Researcher: An aspartate sits in a loop at the centre of this site on an XdhC family protein from Gammaproteobacteria. The binder is an antibody Fv.

The target sequence is MNIFTEAAKLEEQNCPFAMAQIVDSRGSTPRHSAQMLVRADGSIVGTIGGGMVERKVIEESLQALQERKPRLFHGRMARNGADAVGSDCGGAMSVFISGHG

The starting design is VH: EVQLVQSGAEVKKPGESLKISCKGSGYTSTRYWIGWVRQMPGKGLEWMGIILPDLSITRYSPSFQGQVTISADKSITTAYLQWSSLKASDTAMYYCARAELGSGLPFDYWGQGTLVTVSS VL: DIVMTQTPLSSPVTLGQPASISCRSSQSLLDSDGNSLLSWLQQRPGQPPRLLIYKASNRASGVPDRFSGSGAGTDFTLKISRVEAEDVGVYYCMQTLKEPATFGGGTKVEIK

A model of the two together, with the target as the first chain:
């Protein structure tokens, strides 16, 4: 599904949502450019690469809706292990998150 | 085994404050909304609002905004519903229920209810 | 607010016979993923509500297969294929597409 089509539908319904966009990436990351829409219950359209980073971006998106303020999330990719947020070692990304509605 | 255990029944007078609790167990609390639902005597169900305790994100039905406070202590997996000044019309059964984050908010487990009676 | 209308208000049923409960919403409950965000709850006498069906047709864990949900958009049906004594209670539909979430007025199922 196209995230902009979903955003338009949610705007028509006056349903709050957040948009998350990778705005900077370094090293090896699952994605270097991606977008994700986060609904008010925490469901999503699209992806920013999965894993722990995506889970944290969902949380930051819900906070952006609560606060009605944009957020900039900085995530680091760890080596594979309990703290790994993806398959890549040494990567980093920044995700801009804006709330709508 | 998932459980939501609510605090016991309350008998109060108008103007008194009250805070009732909903303690969860048997699951990881970080990915679950907790909702509060009112059932007035002999009546149906009313959605009051929800909280995501890990993030302290709270939303209210417009009918209850400013009438109650929903809060949580994630360290003990407990959500709260409180009134600063009870009215006789607050007499009802109050349920808590959980819904998984991102699930479309079906309430899959419910507490046993807390009966609140407010009378002169 | 999305208004949820249930019929009938009361459904007396002979043991072993089917029961059917209707729920209509004032707006479509269909989300863009193709799910209708409609749940059915059972409240037995003196007990809290219990989730039976979510997303219009999915049975919750531990719910007997005599319970089934159908419908999409604005019109939904809960069916009990063979009513048992333990099925006595009030059944509610609930929408969660748009906040505030709202419930139908309830349908009382009782044995006649």
């Amino acid at each position: 599904m196209n995230i902009f089509t979903e955003a338009a539908k949610l705007e028509e319904q006056n349903c709050p949502f957040a948009m998350a966009q990778i705005v900077d990436s370094r090293g090896s990351t699952p994605r270097h450019s991606a977008q994700m829409l986060v609904r008010a219950d925490g469901s999503i359209v699209g992806t920013i690469g999965g894993g722990m980073v995506e889970r944290k971006v969902i949380e930051e998106s819900l906070q952006a809706l609560q606060e009605r303020k944009p957020r900039l999330f900085h995530g680091r990719m760890a080596r594979n292990g309990a703290d790994a947020v993806g398959s890549d070692c040494g990567g980093a990304m920044s995700v801009f998150i804006s709330g709508h509605g | 085994e998932v459980q939501l255990v609510q605090s016991g029944a309350e008998v109060k007078k108008p103007g008194e404050s009250l805070k009732i609790s909903c303690k969860g167990s048997g699951y990881t609390s970080t990915r679950y909304w907790i909702g509060w639902v009112r059932q007035m005597p002999g009546k149906g169900l009313e959605w009051m609002g929800i909280i995501l305790p890990d993030l302290s994100i709270t939303r209210y039905s417009p009918s209850f905004q400013g009438q109650v406070t929903i809060s949580a202590d994630k360290s003990i997996t407990t959500a709260y519903l409180q009134w600063s000044s009870l009215k006789a019309s607050d007499t009802a059964m109050y349920y808590c229920a959980r819904a998984e984050l991102g699930s479309g908010l079906p309430f899959d487990y419910w507490g046993q209810g807390t009966l609140v009676t407010v009378s002169s | 607010d999305i208004v949820m209308t249930q019929t009938p208000l009361s459904s007396p049923v002979t043991l072993g016979q089917p029961a059917s409960i209707s729920c209509r919403s004032s707006q479509s409950l269909l989300d863009s993923d193709g799910n209708s965000l409609l749940s059915w709850l059972q409240q037995r006498p003196g007990q809290p509500p219990r989730l039976l069906i979510y997303k219009a047709s999915n049975r919750a864990s531990g719910v007997p297969d005599r319970f089934s949900g159908s419908g999409a958009g604005t019109d939904f049906t809960l069916k009990i294929s063979r009513v048992e004594a333990e099925d006595v209670g009030v059944y509610y539909c609930m929408q969660t597409l748009k906040e505030p979430a709202t419930f139908g007025g309830g349908t009382k199922v009782e044995i006649k």

Modeller: Every structure and outcome here is predicted, and none is measured. Numbering is sequential along each chain. HC and LC mark the antibody's heavy and light chains, and residues with neither label are the target's. That aspartate is D41, initially contacted by HC W33 and CDR-H3. Each mutant is compared with its parent, the best design so far.

Researcher: What does LC S32->N do in CDR-L1?

Modeller: It ranks worse, so serine stays. Serine rests against M1 and hydrogen-bonds to E6 and R39. Asparagine keeps M1 and E6 but trades R39 for K9, and may be too large for this spot.

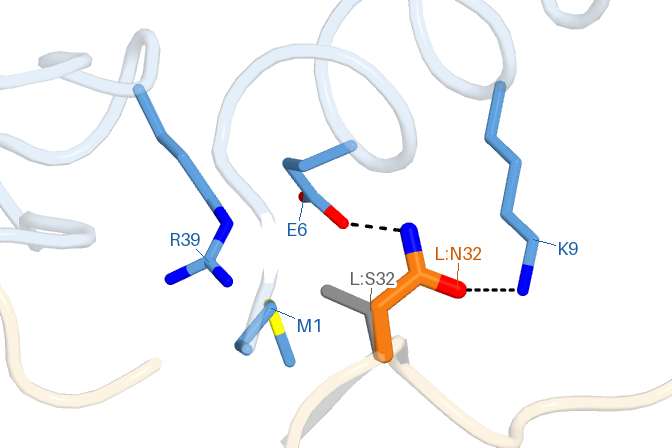
LC S32->N near M1, E6, K9 and R39, with the old side chain gray, the new one orange and target residues blue. Here and below, any dashes link polar atoms that lie close in one sampled model; only those that persist from model to model count as bonds in the text.

Researcher: And HC S103->K, in CDR-H3?

Modeller: Computed binding goes up, and this becomes the parent. Both residues hydrogen-bond to D41 through their backbone, so the contacts don't explain the gain.

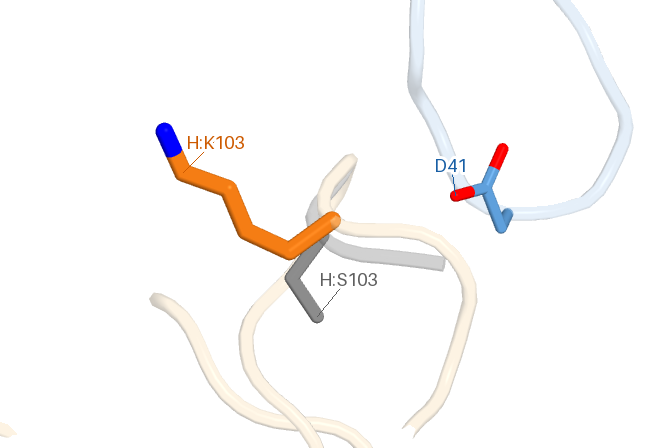
HC S103->K beside target D41.

Researcher: What about HC R31->D in CDR-H1?

Modeller: The modelled interface improves, and the mutation is kept. Arginine puts a positive charge near R55, whereas aspartate forms a salt bridge with it. The HC T30 backbone also gains a hydrogen bond to R55. Turning repulsion into attraction is the likely benefit.

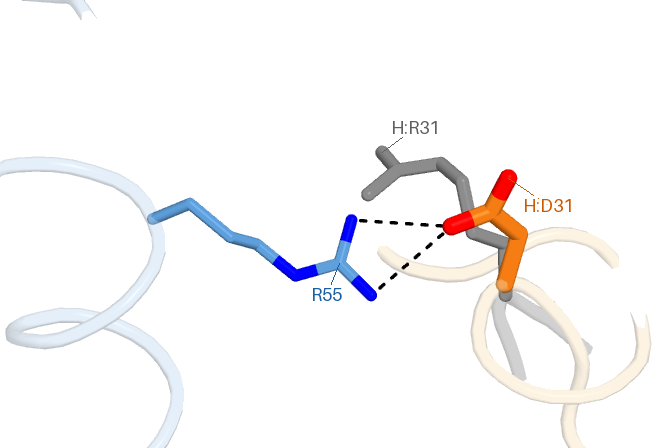
HC R31->D beside target R55.

Researcher: Suppose HC L105->R in CDR-H3 comes with LC L30->Q in CDR-L1 and LC K98->Q in CDR-L3?

Modeller: That mutant underperforms in silico and is dropped. HC R105 lies against D41, as leucine does, and adds a hydrogen bond to the A40 backbone, while HC R59 leaves A40 for P16. LC Q30 grazes K9 instead of Q13, and LC Q98 preserves lysine's contacts with Q13 and C15. Displacing HC R59 may be the cost, but no mutation is isolated.

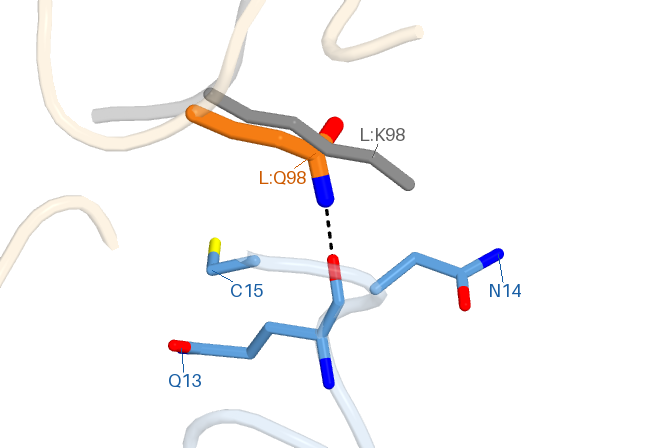
LC K98->Q with target Q13, N14 and C15.

Researcher: How does LC K98->V fare alone?

Modeller: It ranks about level, and the parent stands. Valine still sits against C15 but loses lysine's hydrogen bond to the Q13 backbone, which appears dispensable.

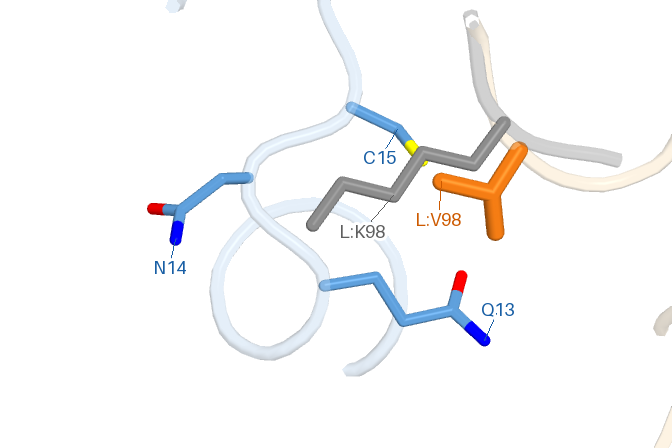
LC K98->V with target Q13, N14 and C15.

Researcher: What happens with HC L101->F in CDR-H3?

Modeller: Computed binding is essentially unchanged, so leucine remains. Leucine contacts G42, and the larger ring also reaches R55, I58 and L62, with no evident benefit from the extra packing.

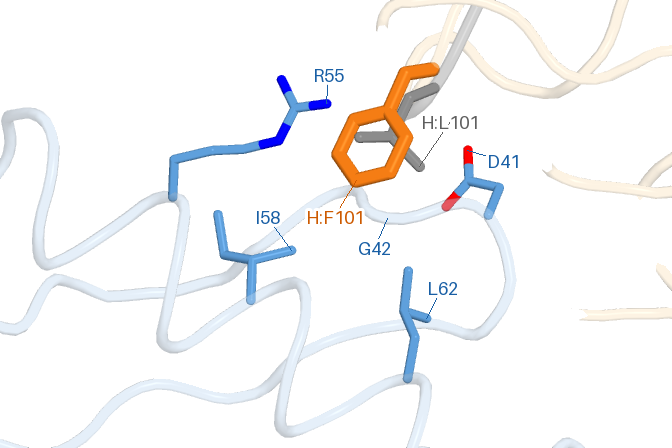
HC L101->F among target D41, G42, R55, I58 and L62.

Researcher: And HC D54->R in CDR-H2, together with HC G104->R in CDR-H3 and LC D31->N in CDR-L1?

Modeller: This combination ranks better and becomes the parent. HC R54 replaces a like-charge pairing with E59 by a salt bridge, though it lies near positive R55. Where glycine offers D41 a backbone hydrogen bond, HC R104 forms a salt bridge with it, hydrogen-bonds to S43, and lies against S43 and the similarly charged R39. LC N31 brushes K9 and R39, where aspartate has no lasting contact.

The backbone bonds from HC L55 to Q63 and HC K103 to D41 are lost, as is HC L101's packing against G42. This mutant alone can't apportion the credit.

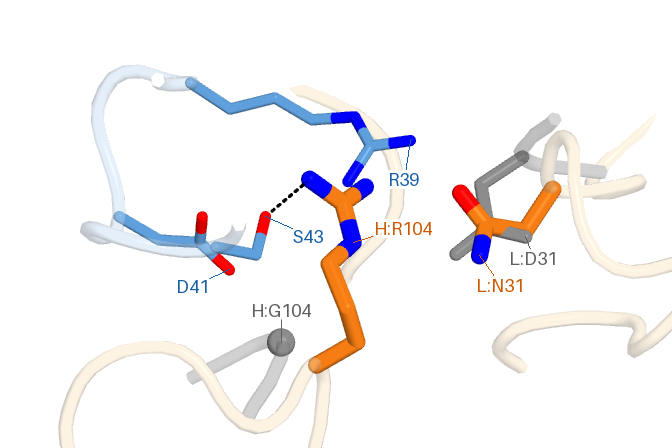
HC G104->R and LC D31->N with target R39, D41 and S43.

Researcher: What does the reversal HC R104->G show?

Modeller: Computed binding goes down, so arginine stays. Glycine restores its backbone bond to D41, and HC L55, HC K103 and HC L105 regain contacts, but the salt bridge and S43 bond disappear. The arginine therefore contributes, probably by pairing with D41's negative charge.

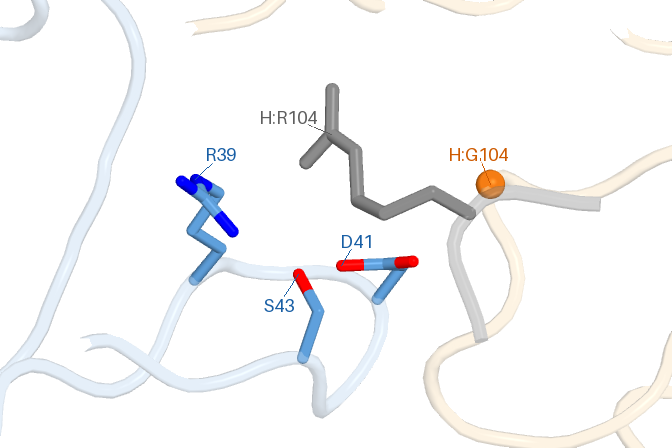
HC R104->G with target R39, D41 and S43.

Researcher: What about HC L101->N?

Modeller: It is far less likely to bind, by the model, and is discarded. Leucine now only skims D41, G42, R55 and L62, yet with asparagine the antibody can't be placed reliably. Since phenylalanine is tolerated in an earlier parent, a hydrophobic residue here may support the loop's shape.

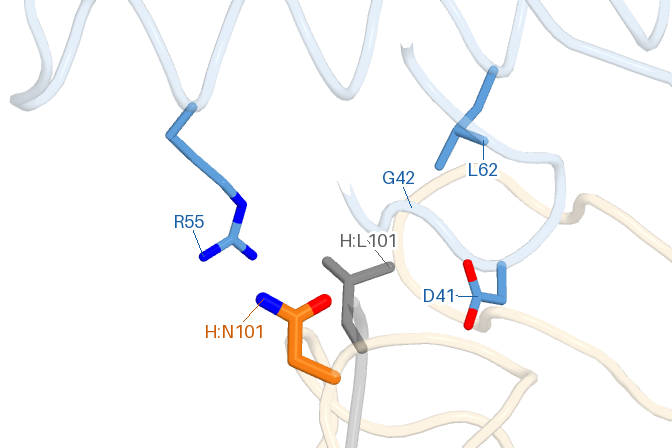
HC L101->N laid onto the parent's pose, near target D41, G42, R55 and L62.

Researcher: And LC L30->N?

Modeller: It performs much like the parent in silico and isn't adopted. Leucine's backbone hydrogen bond to K9 goes, and asparagine makes no persistent contact. HC R54 also ceases to crowd R55.

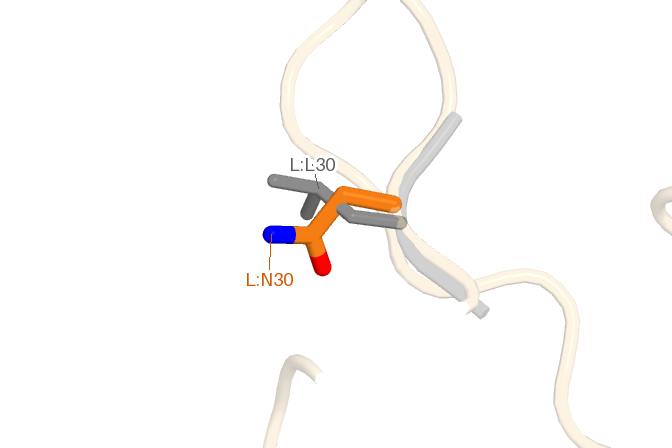
LC L30->N, with no target residue close enough to draw.

Researcher: How do HC D31->S, HC T58->N in CDR-H2 and LC S32->R do together?

Modeller: They rank far worse, and the parent is retained. In the parent, HC D31 pairs with R55, HC T58 grazes Q66, and LC S32 contacts M1 and R39. The mutant yields no trustworthy complex. Losing the salt bridge or putting arginine near K9 and R39 could each hurt.

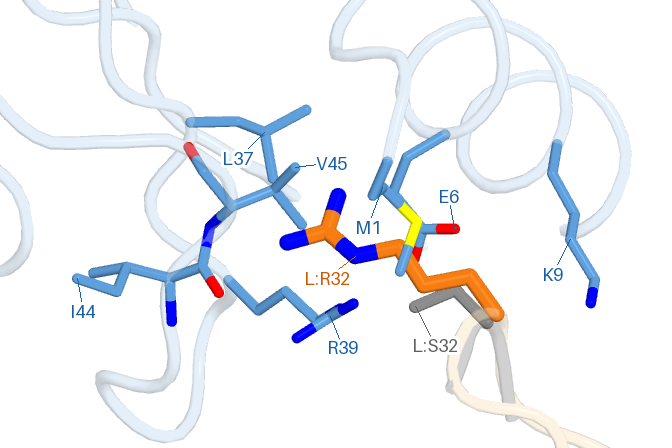
LC S32->R laid onto the parent's pose, with target residues including M1, E6, K9 and R39.

Researcher: What does LC K98->V do in the current parent?

Modeller: Computed binding again holds about steady, and lysine stays. As before, the C15 contact survives and the bond to Q13 is lost.

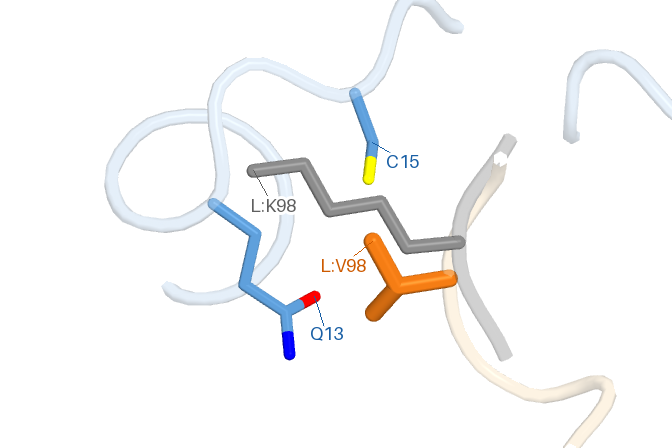
LC K98->V beside target Q13 and C15.

Researcher: And HC R54->Q?

Modeller: It ranks about the same, leaving arginine in place. Glutamine only brushes E59, giving up both that salt bridge and the repulsion from R55, while HC L55 gains contact with L62. These changes may offset one another.

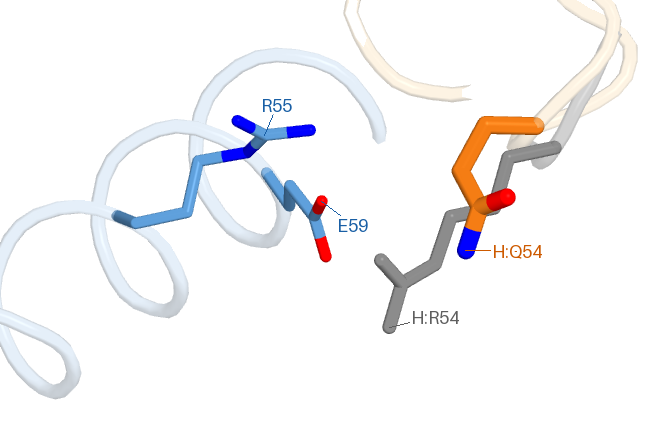
HC R54->Q with target R55 and E59.

Researcher: Next door in CDR-H2, what about HC L55->H?

Modeller: The modelled interface deteriorates sharply, so leucine is kept. Both side chains lie against E59 and Q63, and histidine even hydrogen-bonds to them. Elsewhere, LC L30 loses its K9 bond and HC R54 no longer crowds R55, but LC L30->N does that harmlessly. The contacts don't explain the drop, though partly burying a polar ring might be costly.

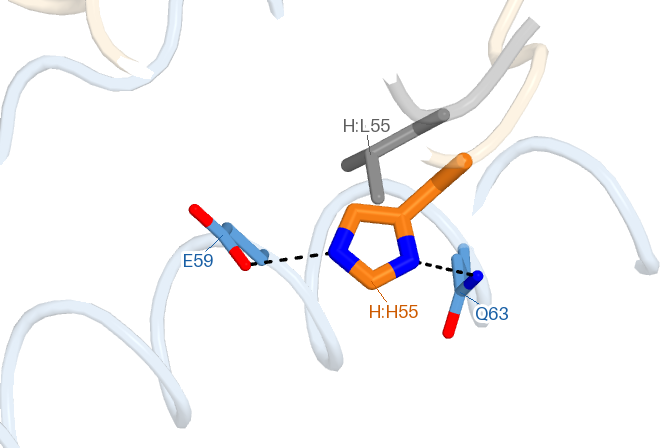
HC L55->H against target E59 and Q63.

Researcher: What follows from HC G102->E in CDR-H3, with HC R104->E and LC K98->I?

Modeller: Computed binding falls steeply, and none is carried forward. No dependable pose emerges to compare with the parent, where HC G102 bonds backbone to backbone with D41, HC R104 pairs with its charge, and LC K98 meets Q13 and C15. Glutamates near D41 plausibly repel it, though the individual effects aren't separated.

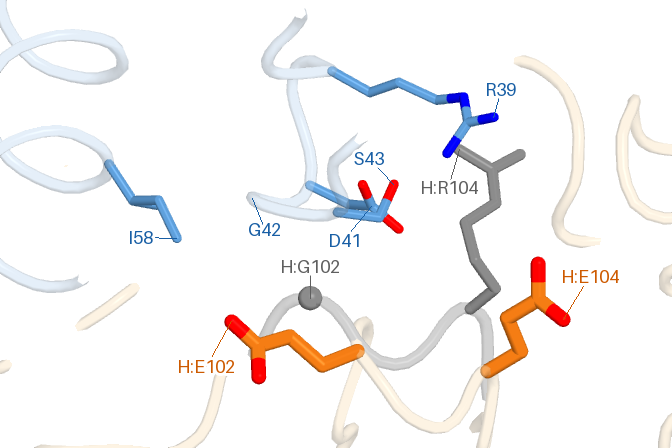
HC R104->E and HC G102->E laid onto the parent's pose, near target R39, D41, G42, S43 and I58.

Researcher: And HC R59->K in CDR-H2, with HC L101->D and HC G102->E?

Modeller: This mutant underperforms badly in silico and is set aside, its placement on the target uncertain. It alters HC R59, which hydrogen-bonds to the A40 backbone, and puts acids in place of the leucine and glycine beside D41. Repulsion or a distorted loop could be responsible, but no single mutation can be blamed.

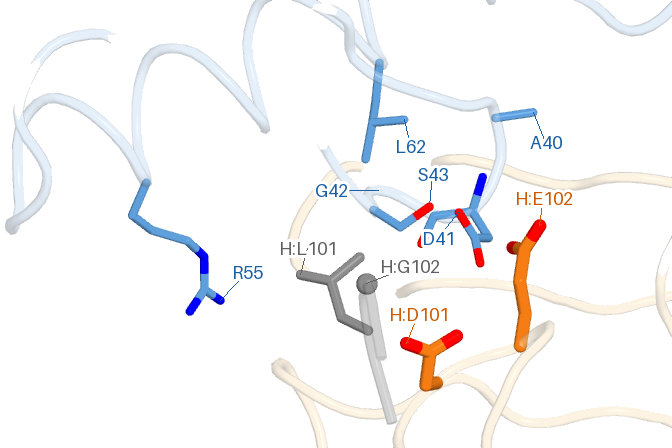
HC L101->D and HC G102->E laid onto the parent's pose, near target A40, D41, G42, S43, R55 and L62.

Researcher: How about LC S32->G?

Modeller: It is about as likely to bind, by the model, so serine remains. Glycine loses the R39 hydrogen bond and only skims M1, E6 and K9, while HC R104 gains packing and a backbone bond with D41. Given the asparagine result, small size may matter more here than bonding to R39.

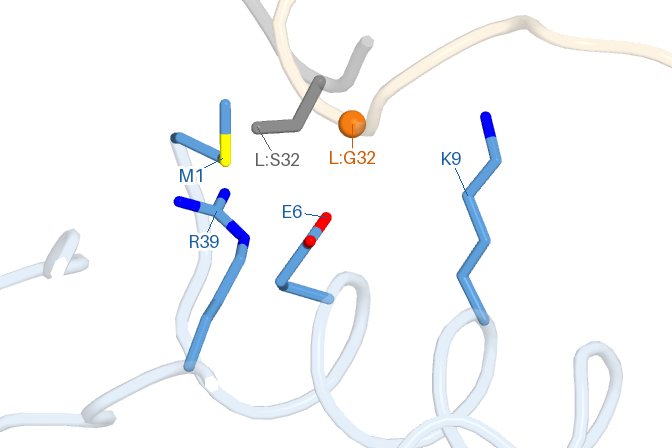
LC S32->G near target M1, E6, K9 and R39.

Researcher: Which design comes out best overall?

Modeller: The one carrying HC R31->D, HC D54->R, HC S103->K, HC G104->R and LC D31->N. It ranks far better than the start, with a confidently predicted interface.

Its sequence is VH: EVQLVQSGAEVKKPGESLKISCKGSGYTSTDYWIGWVRQMPGKGLEWMGIILPRLSITRYSPSFQGQVTISADKSITTAYLQWSSLKASDTAMYYCARAELGKRLPFDYWGQGTLVTVSS VL: DIVMTQTPLSSPVTLGQPASISCRSSQSLLNSDGNSLLSWLQQRPGQPPRLLIYKASNRASGVPDRFSGSGAGTDFTLKISRVEAEDVGVYYCMQTLKEPATFGGGTKVEIK

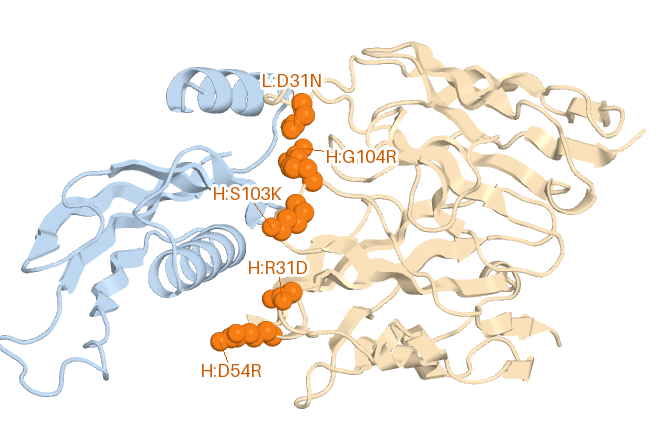
The whole final complex, with the target pale blue, the binder pale orange and side chains that differ from the start as orange spheres.

Researcher: So what does this target want from a binder?

Modeller: The predictions favor matched charges: aspartate at HC 31 facing R55, and arginine at HC 104 reaching D41 and S43. Lysine is favored over serine at HC 103, for unclear reasons. HC W33, HC R59 and HC G102 hold the backbone of A40 and D41, and HC I57 covers L62 and Q66, though none is mutated alone.

They also favor leucine at HC 55, a hydrophobic residue at HC 101 and a small one at LC 32, while HC 54, LC 30 and LC 98 tolerate the single substitutions tried. Avoid histidine at HC 55, polar residues at HC 101 and, judging from combined mutations, acids in CDR-H3 near D41. Extra contacts alone don't ensure better predicted binding.